Varying a minibinder against a SpoIIAA-like protein

Our starting design is a 63-residue minibinder that lays its first and third helices against a SpoIIAA-like protein from Cytophagales. Every structure and every change in binding described here comes from computation, with nothing measured at the bench.

The target's sequence is: MNSPVNRLFLENAVGRVEEDVHGFIRLQYHPGPRNSNSWQALMQHAKELLARQGRGLMLIDQQRMAPFKPAEQTWLLEQWLPSAIVDGGYRYGAILQAHDVFARLAMDTVRTQARDLHLTYRYFTDEAAAVAWLLAQYKA

The starting binder's sequence is: SDPDLYKVFQAIVRVGKKYYGQPEAGEKAFKKESKKIKENPKHKKAFDENLPKFKETFEQYLQ

A model of the two together, with the target as the first chain:
Amino acid sequence: MNSPVNRLFLENAVGRVEEDVHGFIRLQYHPGPRNSNSWQALMQHAKELLARQGRGLMLIDQQRMAPFKPAEQTWLLEQWLPSAIVDGGYRYGAILQAHDVFARLAMDTVRTQARDLHLTYRYFTDEAAAVAWLLAQYKA
Amino acid sequence: SDPDLYKVFQAIVRVGKKYYGQPEAGEKAFKKESKKIKENPKHKKAFDENLPKFKETFEQYLQ
């Protein structure tokens, strides 16, 4: 018998994903390398929460994130992002930029290659600004 | 981050993708691209200062 908490969020070694009370999905990466099964489970739950909330808004906290490996970038671009858009309704991602410069470079490679998808990423260093931007997108 | 660092990173990633899963051809291509990168003094500086990370990044494509 699963509690409502298990349906509302997931946390594992890779990170935490949850529905924010303000009506967006919050994904936070933990530091360190990522086990792919755990990461894909986290991302699947993010897609489920996006679909459930229905607003297409995600705040992605990458501040402590390790760089995406090439296989992770490929999986995001070819598998997760297309399904998150079509099945999850994902439309706007506000990214709290990683402290690690190579993590920022790897993420920018993903963003650049995702530019033709029906999805808008925007970088932020301030969480309040990121949240304000996200919430402004929904009524449009 | 630094525009020079970004340009060097893009060059390394482009070569890594082209030679994905091809370690022998990829290593030759990495050496060739490294020489090309070093023709620009600013790119050479960015590359040399971050060489272990660029090698690590590239090697992830060879597996």

On the binder's first helix, Leu5 rests on the target's Val101, Tyr6 meets its Leu105 and Asp108, and Phe9 lies against its Phe102, Leu105 and Ala106. On the third helix, Asn50, Lys53 and Phe54 gather around that same Phe102. Farther along, the binder's Gln60 and Tyr61 reach the target's Pro70, with Gln60 also touching the neighbouring Lys69. Each step makes one or more mutations in the best binder so far, which we call the incumbent.

We begin with Y6K, on the first helix, where the binder's Tyr6 lies against the target's Leu105 and Asp108 and hydrogen-bonds to the latter. The variant ranks far higher and becomes the incumbent. Lys6 keeps the Leu105 contact and forms a salt bridge with Asp108. Elsewhere, binder Tyr61 gains a hydrogen bond to target Gln73, while binder Phe9 leaves target Ala106. Lysine probably suits this spot because it offers a hydrocarbon stem to the leucine and a positive tip to the aspartate.

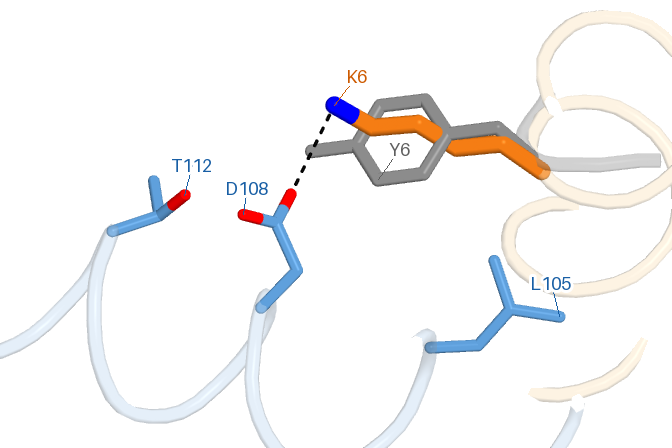
Y6K is shown with the old side chain in gray, the new one in orange, and the target's Leu105, Asp108 and Thr112 in blue. Throughout, dashed lines are the polar contacts of just the one model drawn; the text goes by what most predictions agree on, which may be fewer bonds.

Next is K53L, on the third helix, replacing a lysine that leans on the target's Phe102. It comes out far behind in the prediction, and Lys53 stays. The binder can no longer be placed reliably, so we have no contacts to interpret, though the result suggests that a greasy side chain is not enough here.

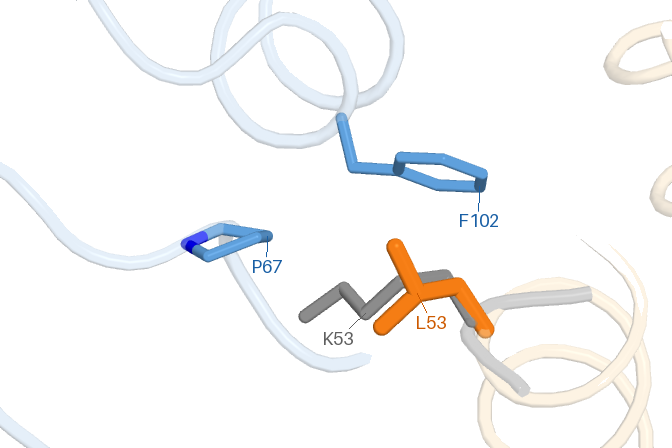
K53L is shown beside the target's Pro67 and Phe102.

Q60L changes a glutamine near the end of the third helix that touches the target's Pro70. This ranks lower and is set aside. Leucine touches the same proline, so the contacts leave the drop unexplained.

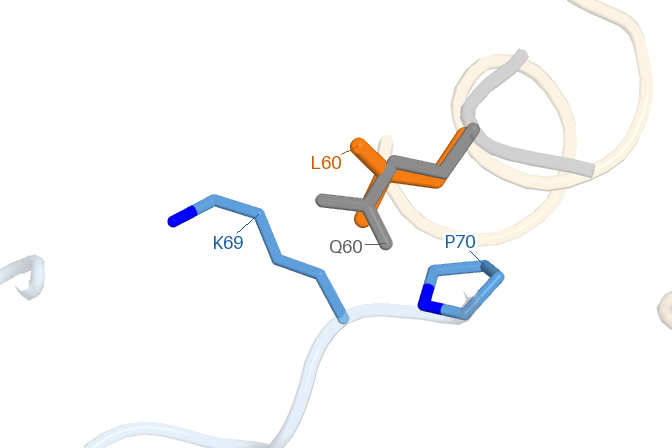
Q60L appears with the target's Lys69 and Pro70.

F9Y adds a hydroxyl to the first-helix ring that sits on the target's Phe102 and Leu105. The result is expected to be a stronger binder, and we carry it forward. Tyr9 keeps both partners. Binder Leu5 now reaches target Leu105 and binder Gln60 reaches target Lys69, while the hydrogen bond to target Gln73 disappears. The hydroxyl has no evident partner, so the benefit may come from a small shift in seating.

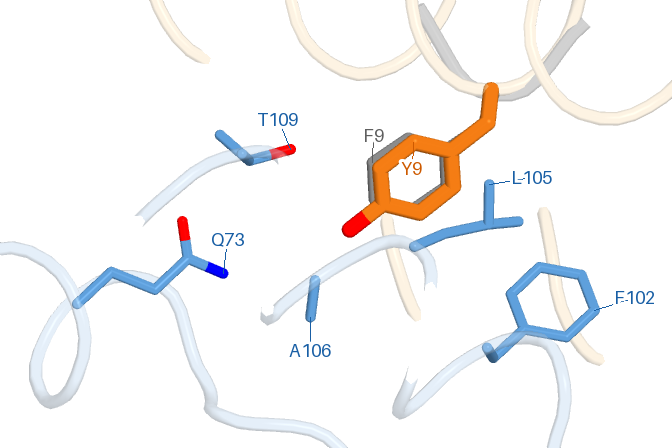
F9Y is drawn among the target's Gln73, Phe102, Leu105, Ala106 and Thr109.

Now take K53R. In this incumbent, the binder's Lys53 both lies against the target's Phe102 and forms a salt bridge with its Asp100. Arginine comes out ahead in the prediction and is kept. It has the same partners, so the contacts alone do not explain the gain; perhaps its flat, charged end fits better between the ring and the carboxylate.

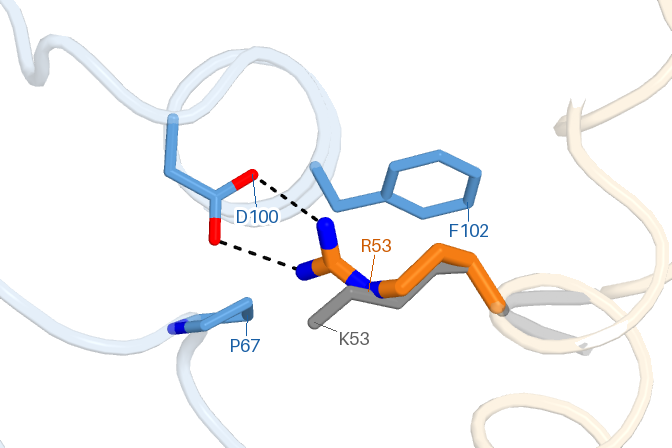
K53R is shown with the target's Pro67, Asp100 and Phe102.

L5I+N50M+R53F alters both contact helices. Binder Leu5 touches target Val101 and Leu105, while binder Asn50 and Arg53 flank target Phe102, with the arginine also paired to target Asp100. The combination ranks far lower and is dropped. No dependable arrangement of the complex emerges. Phenylalanine cannot supply the salt bridge, which is one plausible cause, but we cannot separate the three mutations.

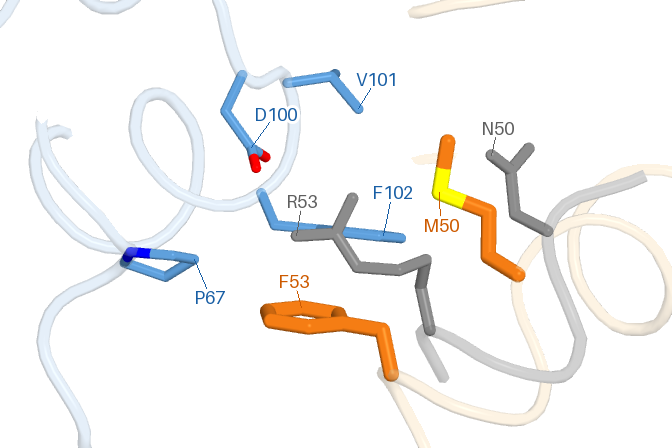
R53F and N50M appear near the target's Pro67, Asp100, Val101 and Phe102.

D2E lengthens an acidic residue at the start of the first helix that has no consistent contact with the target. The ranking is essentially unchanged, so the incumbent stands. Yet Glu2 reaches the target's Val101 and makes a salt bridge with its Arg104. An exposed ion pair may only just repay the cost of displacing water and fixing a flexible side chain.

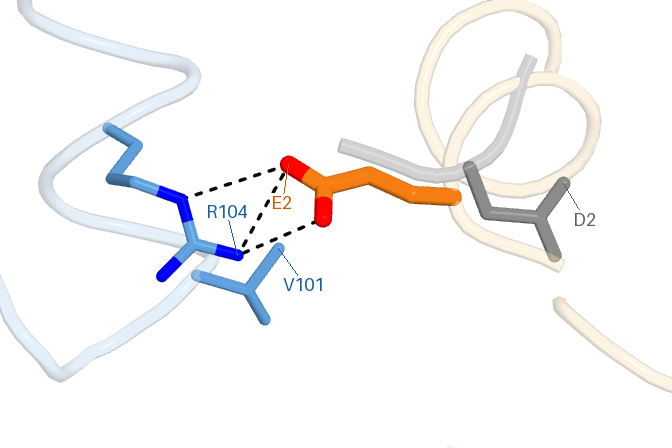
D2E is drawn with the target's Val101 and Arg104.

R14K exchanges one positive residue for another on the first helix, where Arg14 has no lasting partner on the target. The two designs come out about level, and we keep the arginine. Lysine finds no steady partner either, as we might expect for a conservative change outside the interface.

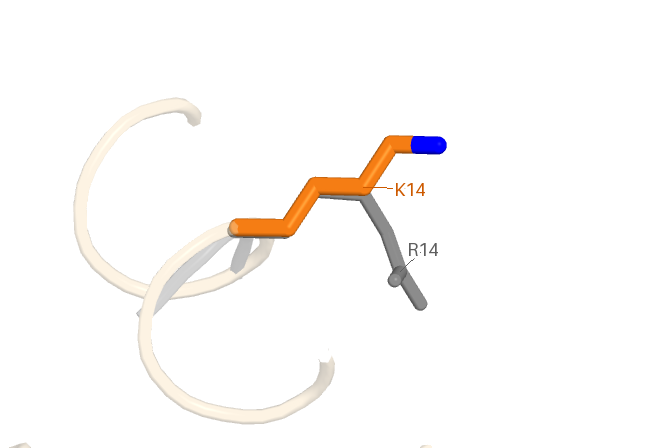
R14K is shown with no target residue close enough to draw.

With R53Y, an aromatic ring replaces the arginine that engages the target's Asp100 and Phe102. This is expected to be a much weaker binder, and Arg53 remains. Tyr53 still touches Phe102, but the salt bridge is gone. The first helix also changes partners: its Leu5 trades target Leu105 for Phe102, and its Tyr9 loses Phe102. Removing the charge may therefore unsettle more than one position.

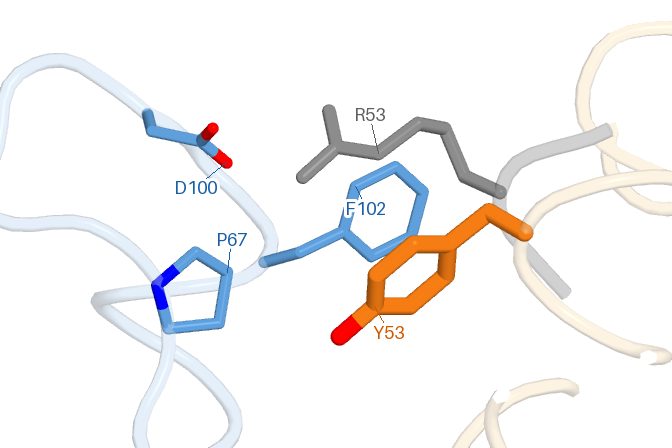
R53Y appears beside the target's Pro67, Asp100 and Phe102.

In L5K+K6R+Q60R, the outgoing leucine touches the target's Val101 and Leu105, the lysine its Leu105 and Asp108, and the glutamine its Pro70. The variant falls far behind the incumbent in the prediction. Binder Arg6 preserves the lysine's contacts and binder Arg60 adds target Lys69, but Lys5 only grazes the leucine's former partners. A charge on that hydrophobic patch is a likely culprit, although it is not tested alone.

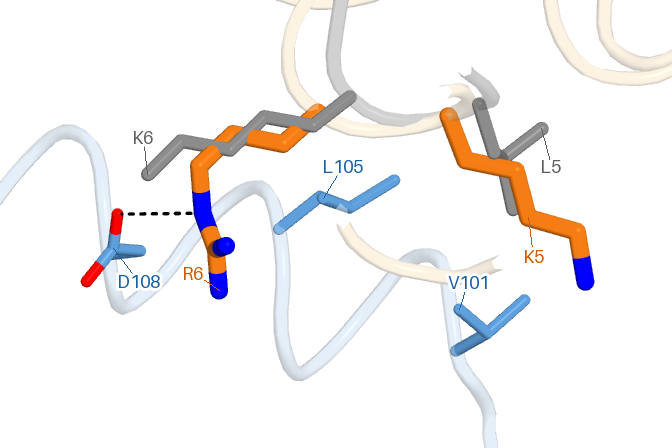
K6R and L5K are shown with the target's Val101, Leu105 and Asp108.

Q60Y puts a ring in place of the glutamine resting on the target's Pro70. It ranks lower and is not kept. Tyr60 touches both Lys69 and Pro70 of the target, and binder Tyr61 regains its hydrogen bond to target Gln73. Nothing in those contacts accounts for the loss, a reminder that touching more of the target need not help.

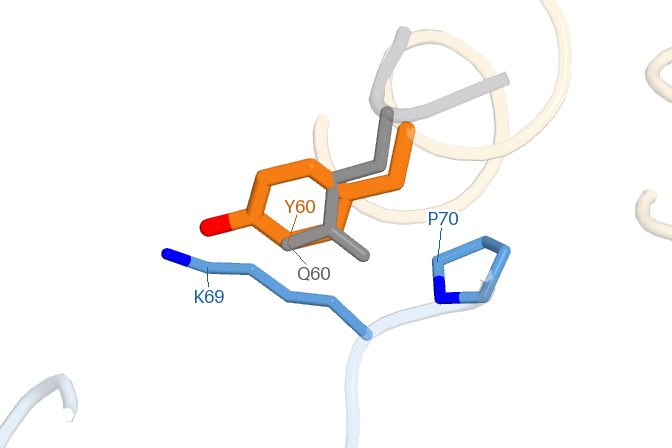
Q60Y is drawn against the target's Lys69 and Pro70.

Consider Y9V+N50M+Y61M. The binder's Tyr9 covers target Phe102 and Leu105, its Asn50 also meets Phe102, and its Tyr61 sits on target Pro70. The design ranks far below the incumbent, and its position on the target is too uncertain to read. Removing two interface rings could cost considerable packing, but no single mutation can be blamed from this step.

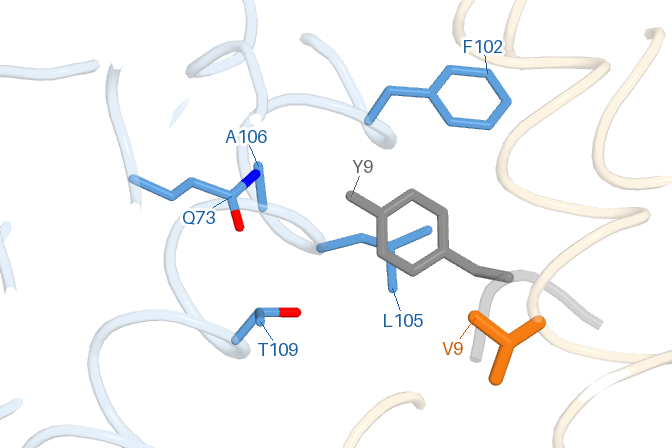
Y9V appears among the target's Gln73, Phe102, Leu105, Ala106 and Thr109.

Y9F+K17S+T57Y changes the tyrosine on target Phe102 and Leu105, along with two peripheral binder residues: Lys17 brushes the target's Thr109 and Gln113, and Thr57 brushes its Phe102. This comes out behind in the prediction and is set aside. Binder Phe9 adds target Ala106, Ser17 has no steady partner, and Tyr57 hydrogen-bonds to the target's Gln73 and Phe68 backbone. Reversing F9Y may outweigh those new bonds, given the earlier comparison at that position.

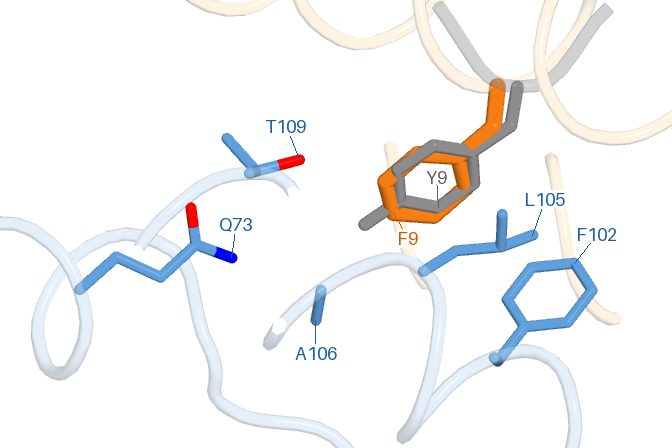
Y9F is shown with the target's Gln73, Phe102, Leu105, Ala106 and Thr109.

R53W brings the largest aromatic side chain to the site where arginine meets the target's Asp100 and Phe102. It ranks far lower, leaving the incumbent in place. Trp53 lies against target Pro67 and Phe102, while binder Tyr9 leaves Phe102 and hydrogen-bonds to target Gln73. Extra surface apparently cannot replace the salt bridge.

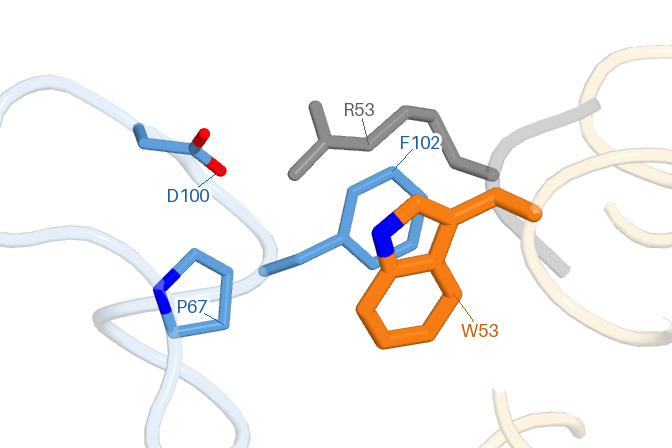
R53W is drawn beside the target's Pro67, Asp100 and Phe102.

K17Q+R53Y+Q60D replaces the lysine that skims the target's Thr109 and Gln113, the arginine on its Asp100 and Phe102, and the glutamine on its Pro70. The prediction puts this variant far behind the incumbent. Binder Gln17 skims only target Gln113, Asp60 keeps the proline contact, and Tyr53 keeps target Phe102, which binder Leu5 now also touches. The salt bridge is again missing, and since R53Y alone causes a large drop, it may suffice here.

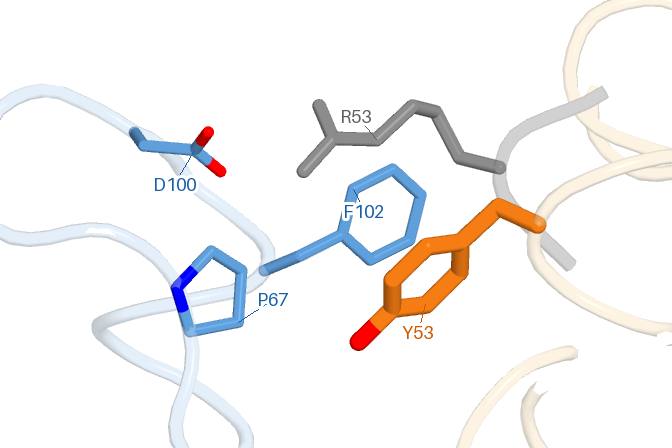
R53Y is shown near the target's Pro67, Asp100 and Phe102.

In D2E+Y20K+F54L, neither the binder's Asp2 nor its loop residue Tyr20 starts with a steady target contact, while its Phe54 rests on target Phe102. The combination ranks higher, and all three mutations enter the incumbent. Binder Glu2 engages target Val101 and Arg104, Lys20 stays out of the interface, and Leu54 keeps the Phe102 contact. The hydrogen bond from binder Tyr61 to target Gln73 returns. D2E alone makes no clear difference, so we cannot simply credit its salt bridge; the gain belongs to the set.

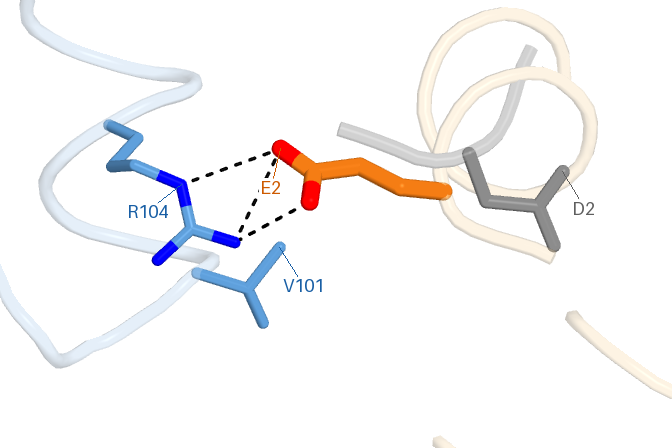
D2E appears beside the target's Val101 and Arg104.

Q60L is now made in this new background, where the glutamine still touches the target's Pro70. The variant is expected to be a weaker binder, and Gln60 stays. As before, leucine preserves the contact. A neutral polar side chain may be more comfortable at this edge, though the contacts do not show why.

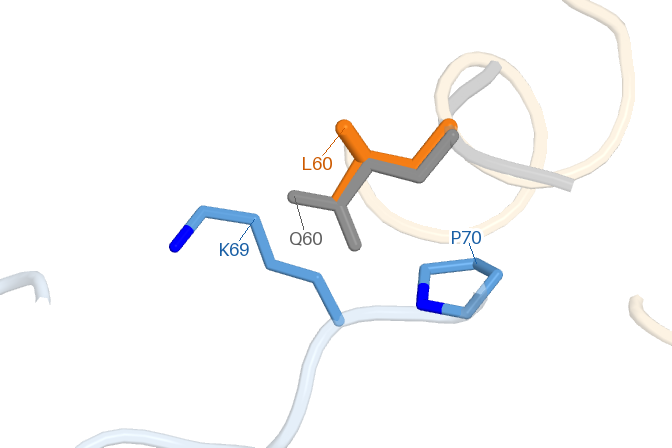
Q60L is drawn with the target's Lys69 and Pro70.

Y9V, on its own, shortens the side chain that spans the target's Phe102 and Leu105. It ranks far lower and is discarded. Valine still touches both, but binder Leu5 loses target Leu105, binder Lys6 loses its salt bridge to target Asp108, and binder Asn50 loses target Phe102. The large ring seems to help seat both helices.

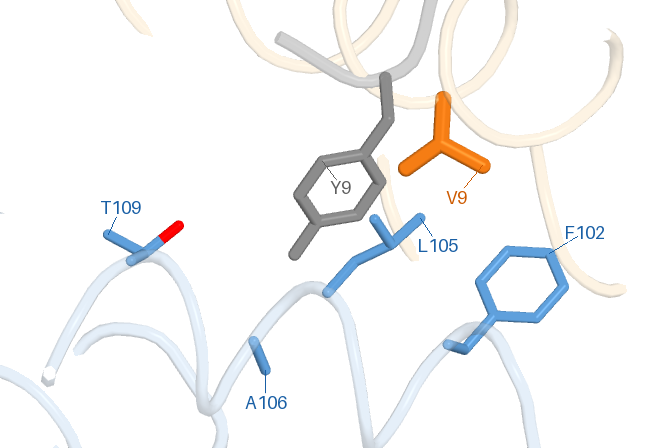
Y9V is shown among the target's Phe102, Leu105, Ala106 and Thr109.

Y9F+L54V+Q60F changes the tyrosine on the target's Phe102 and Leu105, the leucine on its Phe102, and the glutamine on its Pro70. This comes out far behind in the prediction and is not kept. There is no trustworthy placement to inspect. Earlier steps cast suspicion on the mutations at positions 9 and 60, and valine is a poor helix former, but their shares remain unknown.

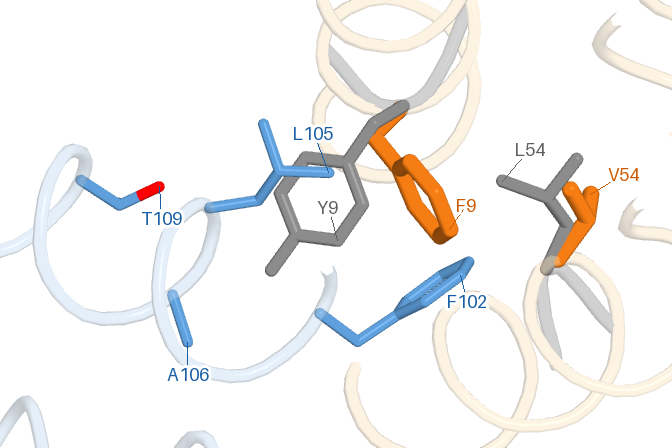
Y9F and L54V are laid onto the earlier design's pose, beside the target's Phe102, Leu105, Ala106 and Thr109.

The best design overall thus carries D2E+Y6K+F9Y+Y20K+K53R+F54L. It ranks far higher than the start, and its interface is predicted with confidence.

Its sequence is: SEPDLKKVYQAIVRVGKKYKGQPEAGEKAFKKESKKIKENPKHKKAFDENLPRLKETFEQYLQ

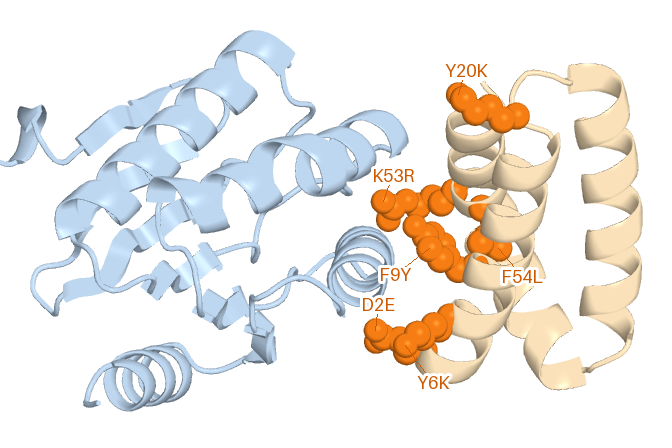
The final complex shows the target in pale blue and the binder in pale orange, with side chains that differ from the start as orange spheres.

What does this target want from a binder? The predictions favor covering its hydrophobic Val101, Phe102 and Leu105 while pairing positive side chains with the flanking Asp100 and Asp108. On the binder's first helix, that means leucine at position 5, lysine at 6, and a large ring at 9, preferably tyrosine. Glutamate at 2 can reach the target's Arg104, though it brings no clear gain alone.

On the third helix, the predictions favor a long, positive side chain at 53, with arginine ahead of lysine. The binder's Asn50 and Leu54 complete the packing around target Phe102, and its Gln60 and Tyr61 cover target Pro70, with the tyrosine also bonding to target Gln73. Positions 5, 50, 54 and 61 are changed only in combinations, so their preferences are less certain.

The clearest things to avoid are a hydrophobic or aromatic replacement at binder position 53, a small side chain such as valine at 9, and leucine or tyrosine at 60. Each ranks lower, even when the new residue keeps its neighbours on the target or finds more.